Interviewer: A tryptophan sits just ahead of the paired cysteines in this target, a glutaredoxin domain-containing protein from Gammaproteobacteria. How does a nanobody meet it?

The target: MPLKALALLLFSLVIADYFHLLEPRLTPNNKSVILYSTSWCRYCEQARDFFTRQNIHFIEKDIERDPIARQEYEQYHGQGVPLIVINDTLMQGFQARRFQQLYEK

The starting nanobody: QVQLQESGGGLVQAGGSLRLSCAASGSIVSNNSMGWYRQAPGKQREFVAISADGRTYYAGSVKGRFTISRDNAKNTVYLQMNSLEPEDTAVYYCNVFVGGWFYWGQGTQVTVSA

A model of the two together, with the target as the first chain:
């Protein structure tokens, strides 16, 4: 493969990753997904965007604006955001691969 | 490895002002979110203010009276508290958000007498 063609291929892969074109499609199911978040959290934005792109239904609870959400978060011993609850399983932080494993098991 | 040093708490009469400071050290970058929470006796810890990505956010109970500011060169956040009320009496905690995790200072007592 000539060097220019390799460089174009690598650039194309970077663009596809940026636009989430290589992202796996999750199989929809009936699991409950709750997102404990704050309005300023960039990792929460990443989770929210992923759920929207995958058409995953979720309930978002802001732990700074909603005292009930704050209480639930504290009962889960939350130490950061996002805190994601999939049925009864807790996920601290958001990683798409880890979420897929928990969501589709 | 994040350490937070709070200062500026004390006793003040209602209507008075205080300025809190919090310096962060350790593995932190200038664009990490920093802010303030408070906890009054018998109540859960509550949000006060945060500086995140050049934006500021306030709890409704303090908006217009409290101002958060930040010196990114020193990784220091300040809380200017004006028109203090007895209901503002609490331990004020600095926090910083690094890699998805909240890190907390030890707190500084603010007491507002009637």
């Amino acid at each position: 493969m000539p060097l220019k063609a390799l460089a174009l291929l690598l650039f194309s892969l970077v663009i596809a990753d940026y636009f989430h074109l290589l992202e796996p499609r999750l199989t929809p199911n009936n699991k409950s997904v709750i997102l404990y978040s704050t309005s300023w959290c960039r990792y929460c934005e990443q989770a929210r965007d992923f759920f929207t792109r995958q058409n995953i239904h979720f309930i978002e609870k802001d732990i700074e604006r909603d005292p009930i959400a704050r209480q639930e978060y504290e009962q889960y011993h939350g130490q950061g955001v996002p805190l994601i609850v999939i049925n009864d399983t807790l996920m601290q932080g958001f990683q798409a691969r880890r979420f897929q494993q928990l969501y589709e098991k | 490895q994040v350490q937070l040093q709070e200062s500026g708490g004390g006793l003040v009469q209602a209507g008075g002002s205080l300025r809190l400071s919090c310096a962060a050290s350790g593995s932190i970058v200038s664009n990490n979110s920093m802010g303030w929470y408070r906890q009054a006796p018998g109540k859960q810890r509550e949000f006060v203010a945060i500086s995140a990505d050049g934006r500021t956010y306030y709890a409704g109970s303090v908006k217009g009276r409290f101002t958060i500011s930040r010196d990114n060169a020193k990784n220091t956040v300040y809380l200017q508290m004006n028109s203090l009320e007895p209901e503002d009496t609490a331990v004020y905690y600095c926090n910083v958000f690094v890699g998805g995790w909240f890190y907390w200072g030890q707190g500084t007592q603010v007491t507002v007498s009637a």

Designer: Every structure and outcome here is computed, and no binding is measured. With each chain numbered sequentially, that tryptophan is target W40, surrounded by nanobody S33, I50, A52, Y57, F97 and F102. CDR3 also runs along target Q79 to V81, while the framework meets target E64 and R70.

Interviewer: The first round brings F97N, in CDR3. Does it bind less well than the start?

Designer: No, it is predicted to bind better and becomes the running best. F97 lies against target W40, Y43 and V81; the smaller asparagine hydrogen-bonds to the V81 backbone. Nanobody N32 and G99 also gain bonds to Y43, so polar pairing may outweigh the lost packing.

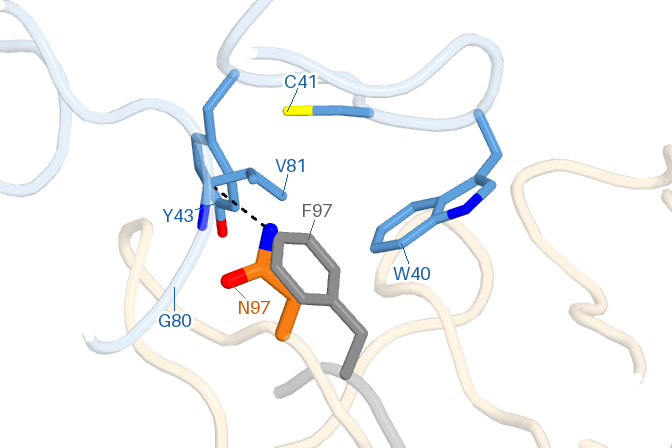
F97N beside target W40, Y43 and V81, with the old side chain gray, the new one orange and target residues blue. Here and below, any dashes link polar atoms that lie close in one sampled model; only those that persist from model to model count as bonds in the text.

Interviewer: Against the running best, does G100K/F102R in CDR3 improve binding?

Designer: No, predicted binding declines steeply. G100 hydrogen-bonds through its backbone to target V81 and Q92, and F102 covers target W40 and Q79 to V81. With two long, charged replacements, no reliable complex emerges, and either could be responsible.

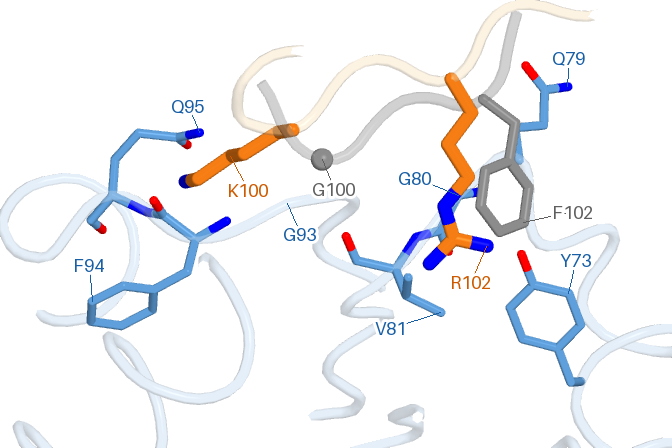
G100K/F102R laid onto the earlier pose, near target Q79, V81 and F94.

Interviewer: With F102I as the only difference, does binding stay the same?

Designer: No, it is expected to fall sharply, and the nanobody's placement becomes uncertain. Isoleucine is still hydrophobic, but its branched shape may be a poor substitute for a flat ring over target G80.

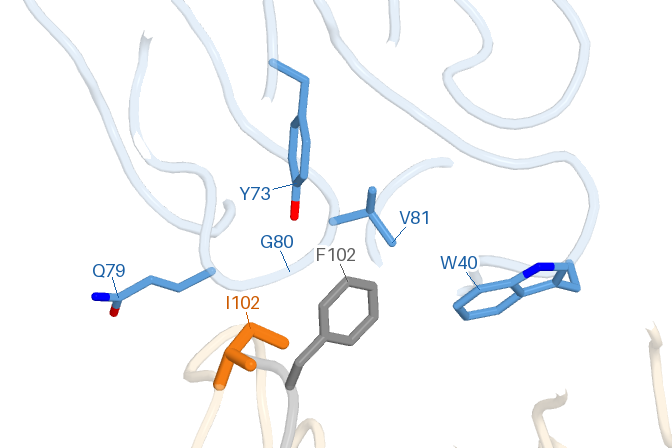
F102I near target W40, Q79, G80 and V81.

Interviewer: Is N31G/I50L, in CDR1 and CDR2, deleterious?

Designer: Yes, severely, in the prediction. Position 31 only grazes target R42 either way, and leucine meets target W40 as isoleucine does. Nanobody F47 loses its contact with W40, but that hardly explains so large a drop.

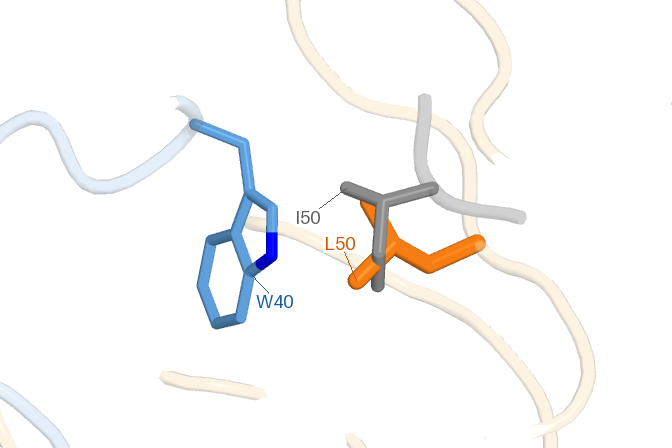
I50L beside target W40.

Interviewer: Does G100L bind less well than the running best?

Designer: Yes, far less well by prediction, with no dependable binding arrangement. Glycine brings its backbone close to target V81 and Q92, and there may be no room for a side chain.

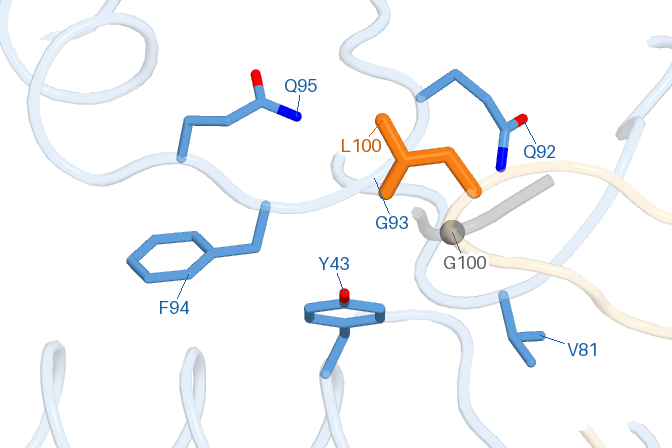
G100L near target Y43, V81 and Q92.

Interviewer: Does G100D improve binding?

Designer: No, computed binding drops heavily, again without a trustworthy structure. A shorter, charged side chain fares as badly as leucine, which suggests that glycine's size or backbone freedom matters.

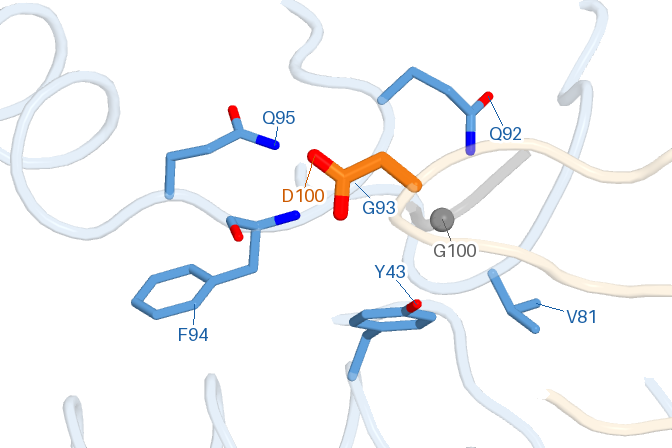
G100D laid onto the earlier pose, near target V81, Q92 and G93.

Interviewer: Does N32V/I50W leave binding unchanged?

Designer: No, predicted binding increases, and both mutations join the running best. V32 gives up asparagine's bond to target Y43 and just brushes target R42. W50 offers target W40 a broad aromatic face in place of isoleucine. Nanobody N31 gains a backbone bond to R42, and Y37 reaches W40 as S33 leaves it. The extra aromatic packing plausibly helps, though neither mutation is isolated.

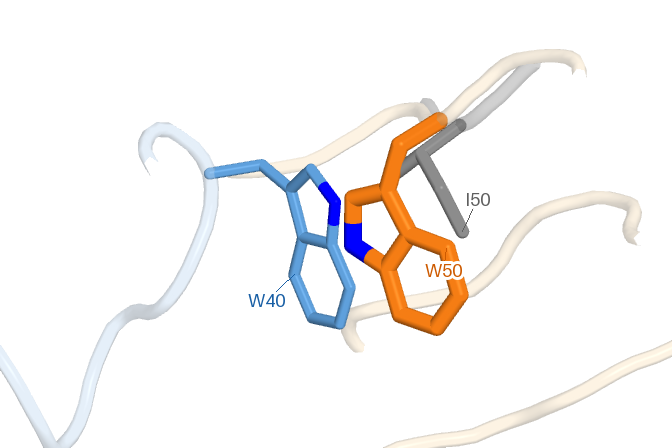
I50W beside target W40.

Interviewer: Is F102V deleterious?

Designer: Yes, it is modelled as very damaging, leaving no credible complex. Like isoleucine, valine branches close to the backbone and probably cannot reproduce the ring's cover of target Q79 to V81.

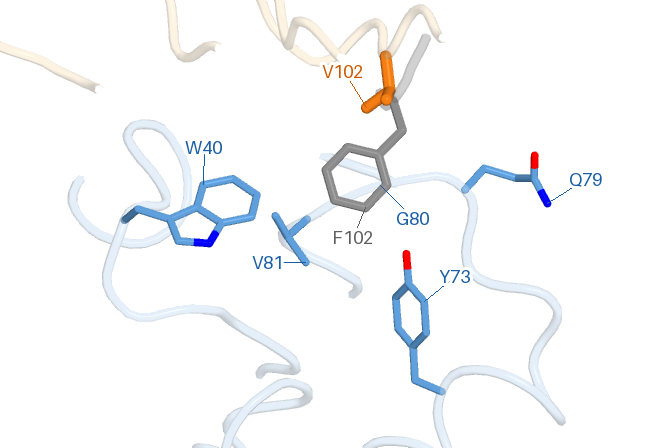
F102V laid onto the earlier pose, near target W40, Q79 and G80.

Interviewer: Does A52D/F102Y bind less well?

Designer: No, it is predicted to bind better, and both carry forward. In CDR2, A52 scarcely reaches target W40, whereas D52 forms a salt bridge with target R42, replacing the one from nanobody D53. Y102 leaves W40 but keeps the packing on target Q79 to V81 and the backbone bond to Q79. G100 loses its bond to V81. The new charge pairing may help, but the credit cannot be divided.

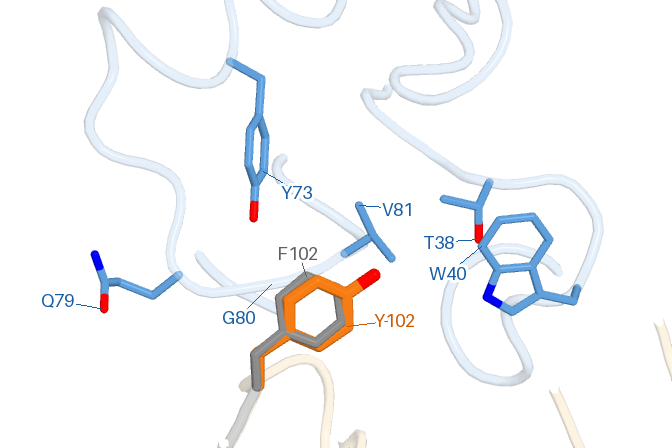
F102Y near target W40, Q79, G80 and V81.

Interviewer: Does D52Y/Y102L improve on that running best?

Designer: No, predicted binding is much weaker. Y52 still touches target R42 but cannot form the salt bridge, and nanobody N31 loses its bond there too. L102 keeps the backbone bond to target Q79, yet packs against W40 and G80 while leaving Q79 and V81 uncovered. Either mutation could be costly.

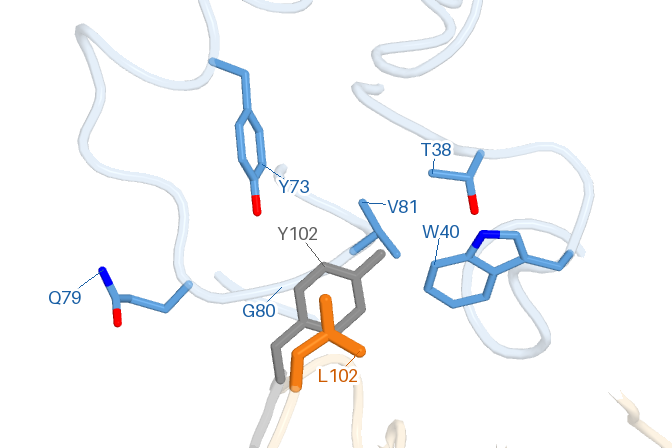
Y102L near target W40, Q79, G80 and V81.

Interviewer: With only N31L, does binding stay the same?

Designer: No, it is expected to decrease greatly, and the docking becomes unreliable. N31 bonds to target R42 through its backbone, which leucine also has, so the contacts do not explain this.

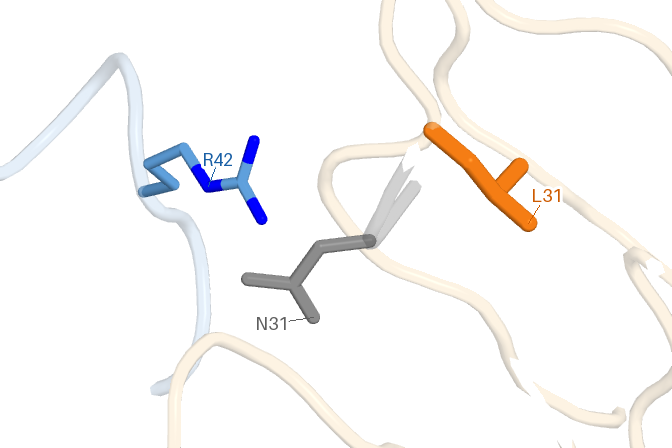
N31L laid onto the earlier pose, beside target R42.

Interviewer: Is S33K/Y102W deleterious?

Designer: Yes, strongly so in the model, which finds no convincing placement. S33 in CDR1 sits at the edge of target R42, where lysine could be repelled. Tryptophan may be too bulky for tyrosine's place over target G80. The two effects cannot be separated.

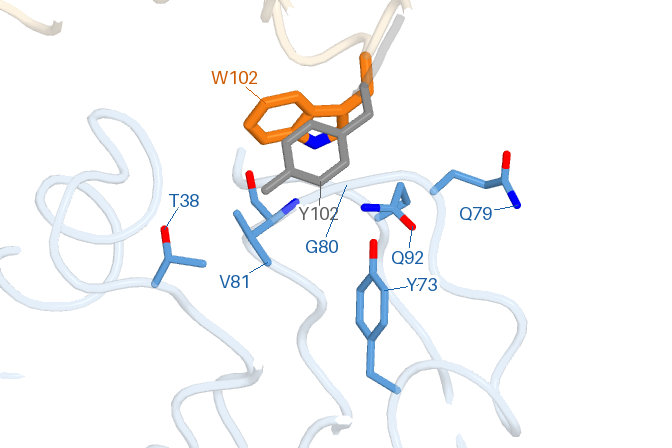
Y102W laid onto the earlier pose, near target Q79, G80 and V81.

Interviewer: Does G100Q bind less well?

Designer: Yes, far less well in the prediction. Glutamine trades glycine's bond to target Q92 for packing on target Y43, G93 and F94 and a bond to the F94 backbone. Meanwhile nanobody N97 loses its hold on Y43 and V81. The new side chain seems to make its contacts at a neighbor's expense.

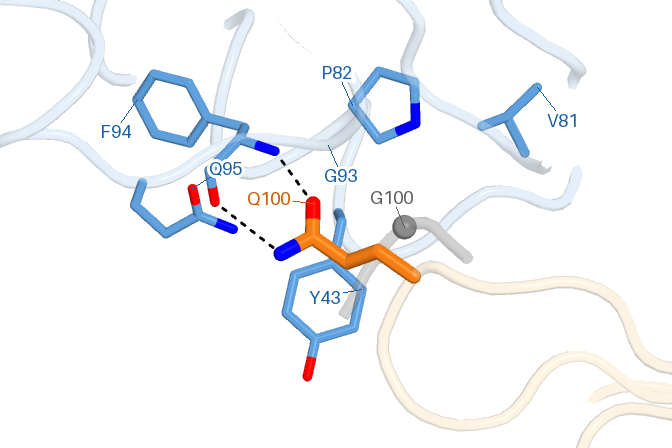
G100Q near target Y43, V81, G93 and F94.

Interviewer: Does W50I/N97L improve binding?

Designer: No, computed binding declines a great deal. I50 still meets target W40, with a smaller surface. L97 packs on target W40, Y43 and V81 but lacks asparagine's bond to the V81 backbone, although nanobody G100 regains its own. This fits a preference for asparagine at 97, though the lost tryptophan may contribute.

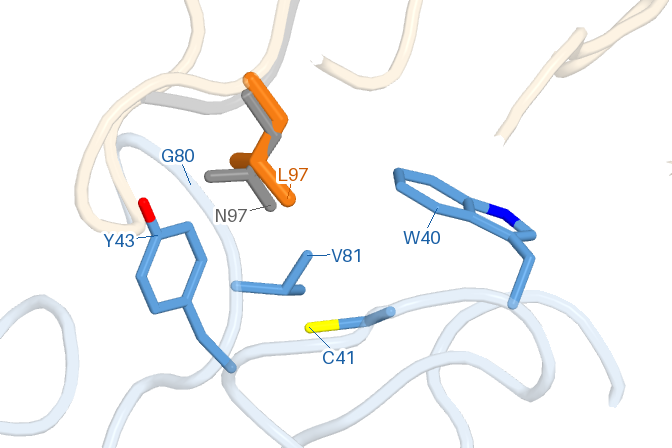
N97L near target W40, Y43 and V81.

Interviewer: Does G99S/G100D leave binding unchanged?

Designer: No, predicted binding plunges, with no well-defined complex. These CDR3 glycines make backbone bonds to target Y43 and Q92, respectively. G100D is damaging alone in an earlier round, so this says little about serine.

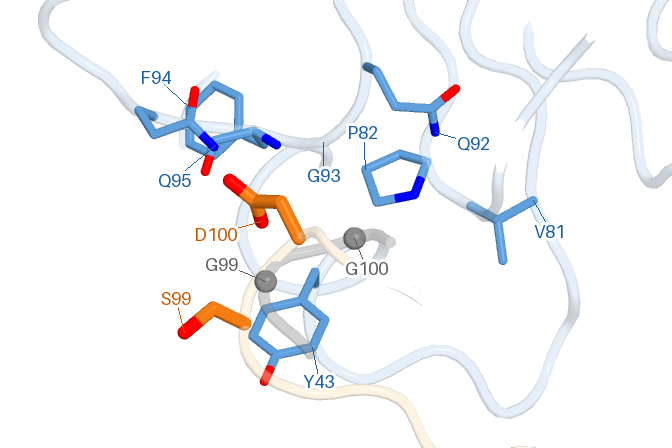
G99S/G100D laid onto the earlier pose, near target Y43, V81 and Q92.

Interviewer: Is N31D/G99L deleterious?

Designer: No, it is predicted to be about neutral, and the running best stays. Both positions keep their backbone bonds, while D31 adds a salt bridge to target R42 and L99 adds packing on target Y43. Position 99 appears to have room for a side chain, but the added contacts bring no clear gain.

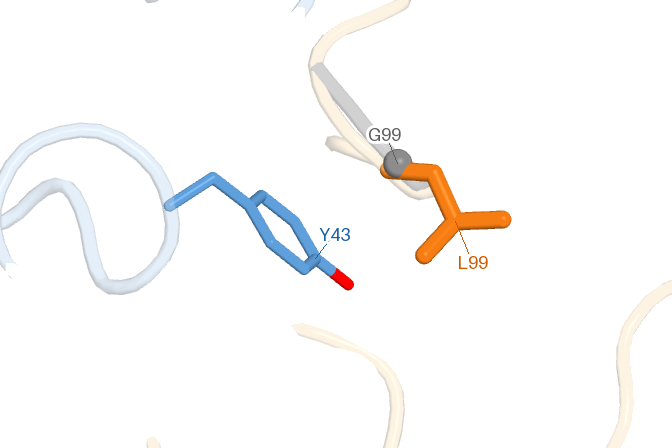
G99L beside target Y43.

Interviewer: Does W50L/G100K bind less well?

Designer: Yes, it is expected to be much weaker, and its position on the target is unresolved. Leucine removes an aromatic partner of target W40, and lysine replaces the glycine bonded to target Q92. Given the earlier rounds, the latter might suffice.

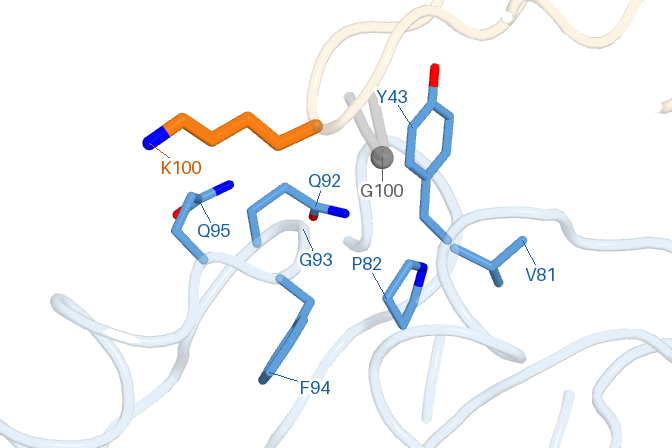
G100K laid onto the earlier pose, near target Y43, V81 and Q92.

Interviewer: Does W50Y/G100E improve binding?

Designer: No, modelled binding falls a long way, with no reliable arrangement. Tyrosine keeps a ring available for target W40, but glutamate may crowd the space by target Q92, so tyrosine cannot be judged separately.

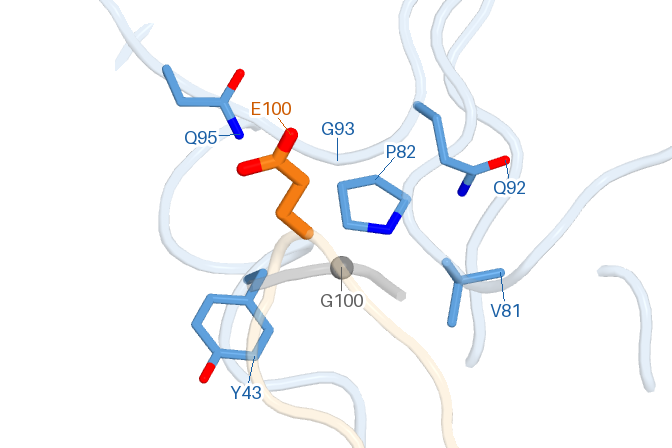
G100E laid onto the earlier pose, near target Y43, V81 and Q92.

Interviewer: With G100H/Y102F, does binding stay the same?

Designer: No, predicted binding decreases sharply, and the structure is uncertain. Phenylalanine covers target Q79 to V81 in earlier running bests, so histidine in place of the glycine beside target Q92 is the likelier cause.

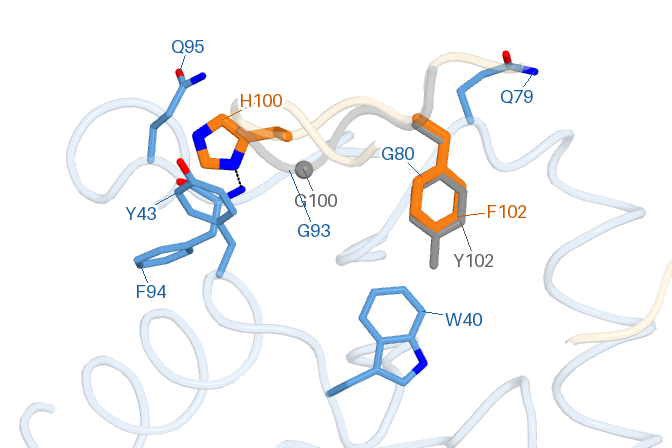
G100H/Y102F near target W40, Y43, Q79 and G80.

Interviewer: Which design comes out best overall?

Designer: The one carrying N32V/I50W/A52D/F97N/F102Y, with a confidently modelled interface and far better predicted binding than the start.

Its sequence: QVQLQESGGGLVQAGGSLRLSCAASGSIVSNVSMGWYRQAPGKQREFVAWSDDGRTYYAGSVKGRFTISRDNAKNTVYLQMNSLEPEDTAVYYCNVNVGGWYYWGQGTQVTVSA

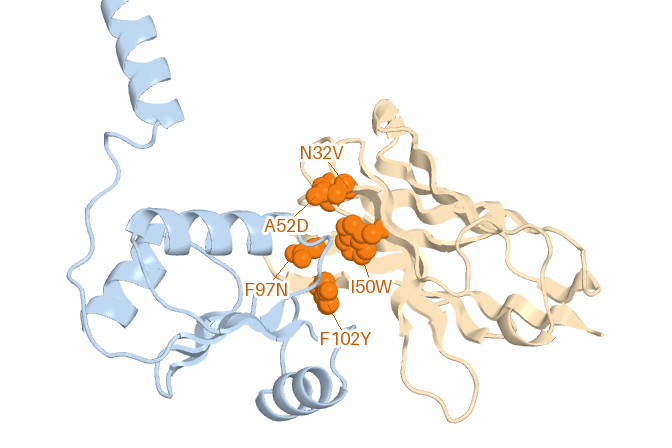
The whole final complex, with the target pale blue, the nanobody pale orange and side chains differing from the start as orange spheres.

Interviewer: What does this target want from a binder?

Designer: The predictions favor aromatics around target W40, here nanobody F47, W50 and Y57, and an acidic partner for target R42, here D52. The support for W50 and D52 comes only from paired mutations. Nanobody Y37 and Q44 meet target E64 and R70, and W101 rests against target Q79 and Q92, though none of those three is varied.

In CDR3, the predictions favor asparagine at 97 to bond with the target's V81 backbone, glycine at 100, and tyrosine or phenylalanine at 102 over target Q79 to V81. They argue against leucine at 31, isoleucine or valine at 102, and every side chain tried at 100, even one that adds contacts.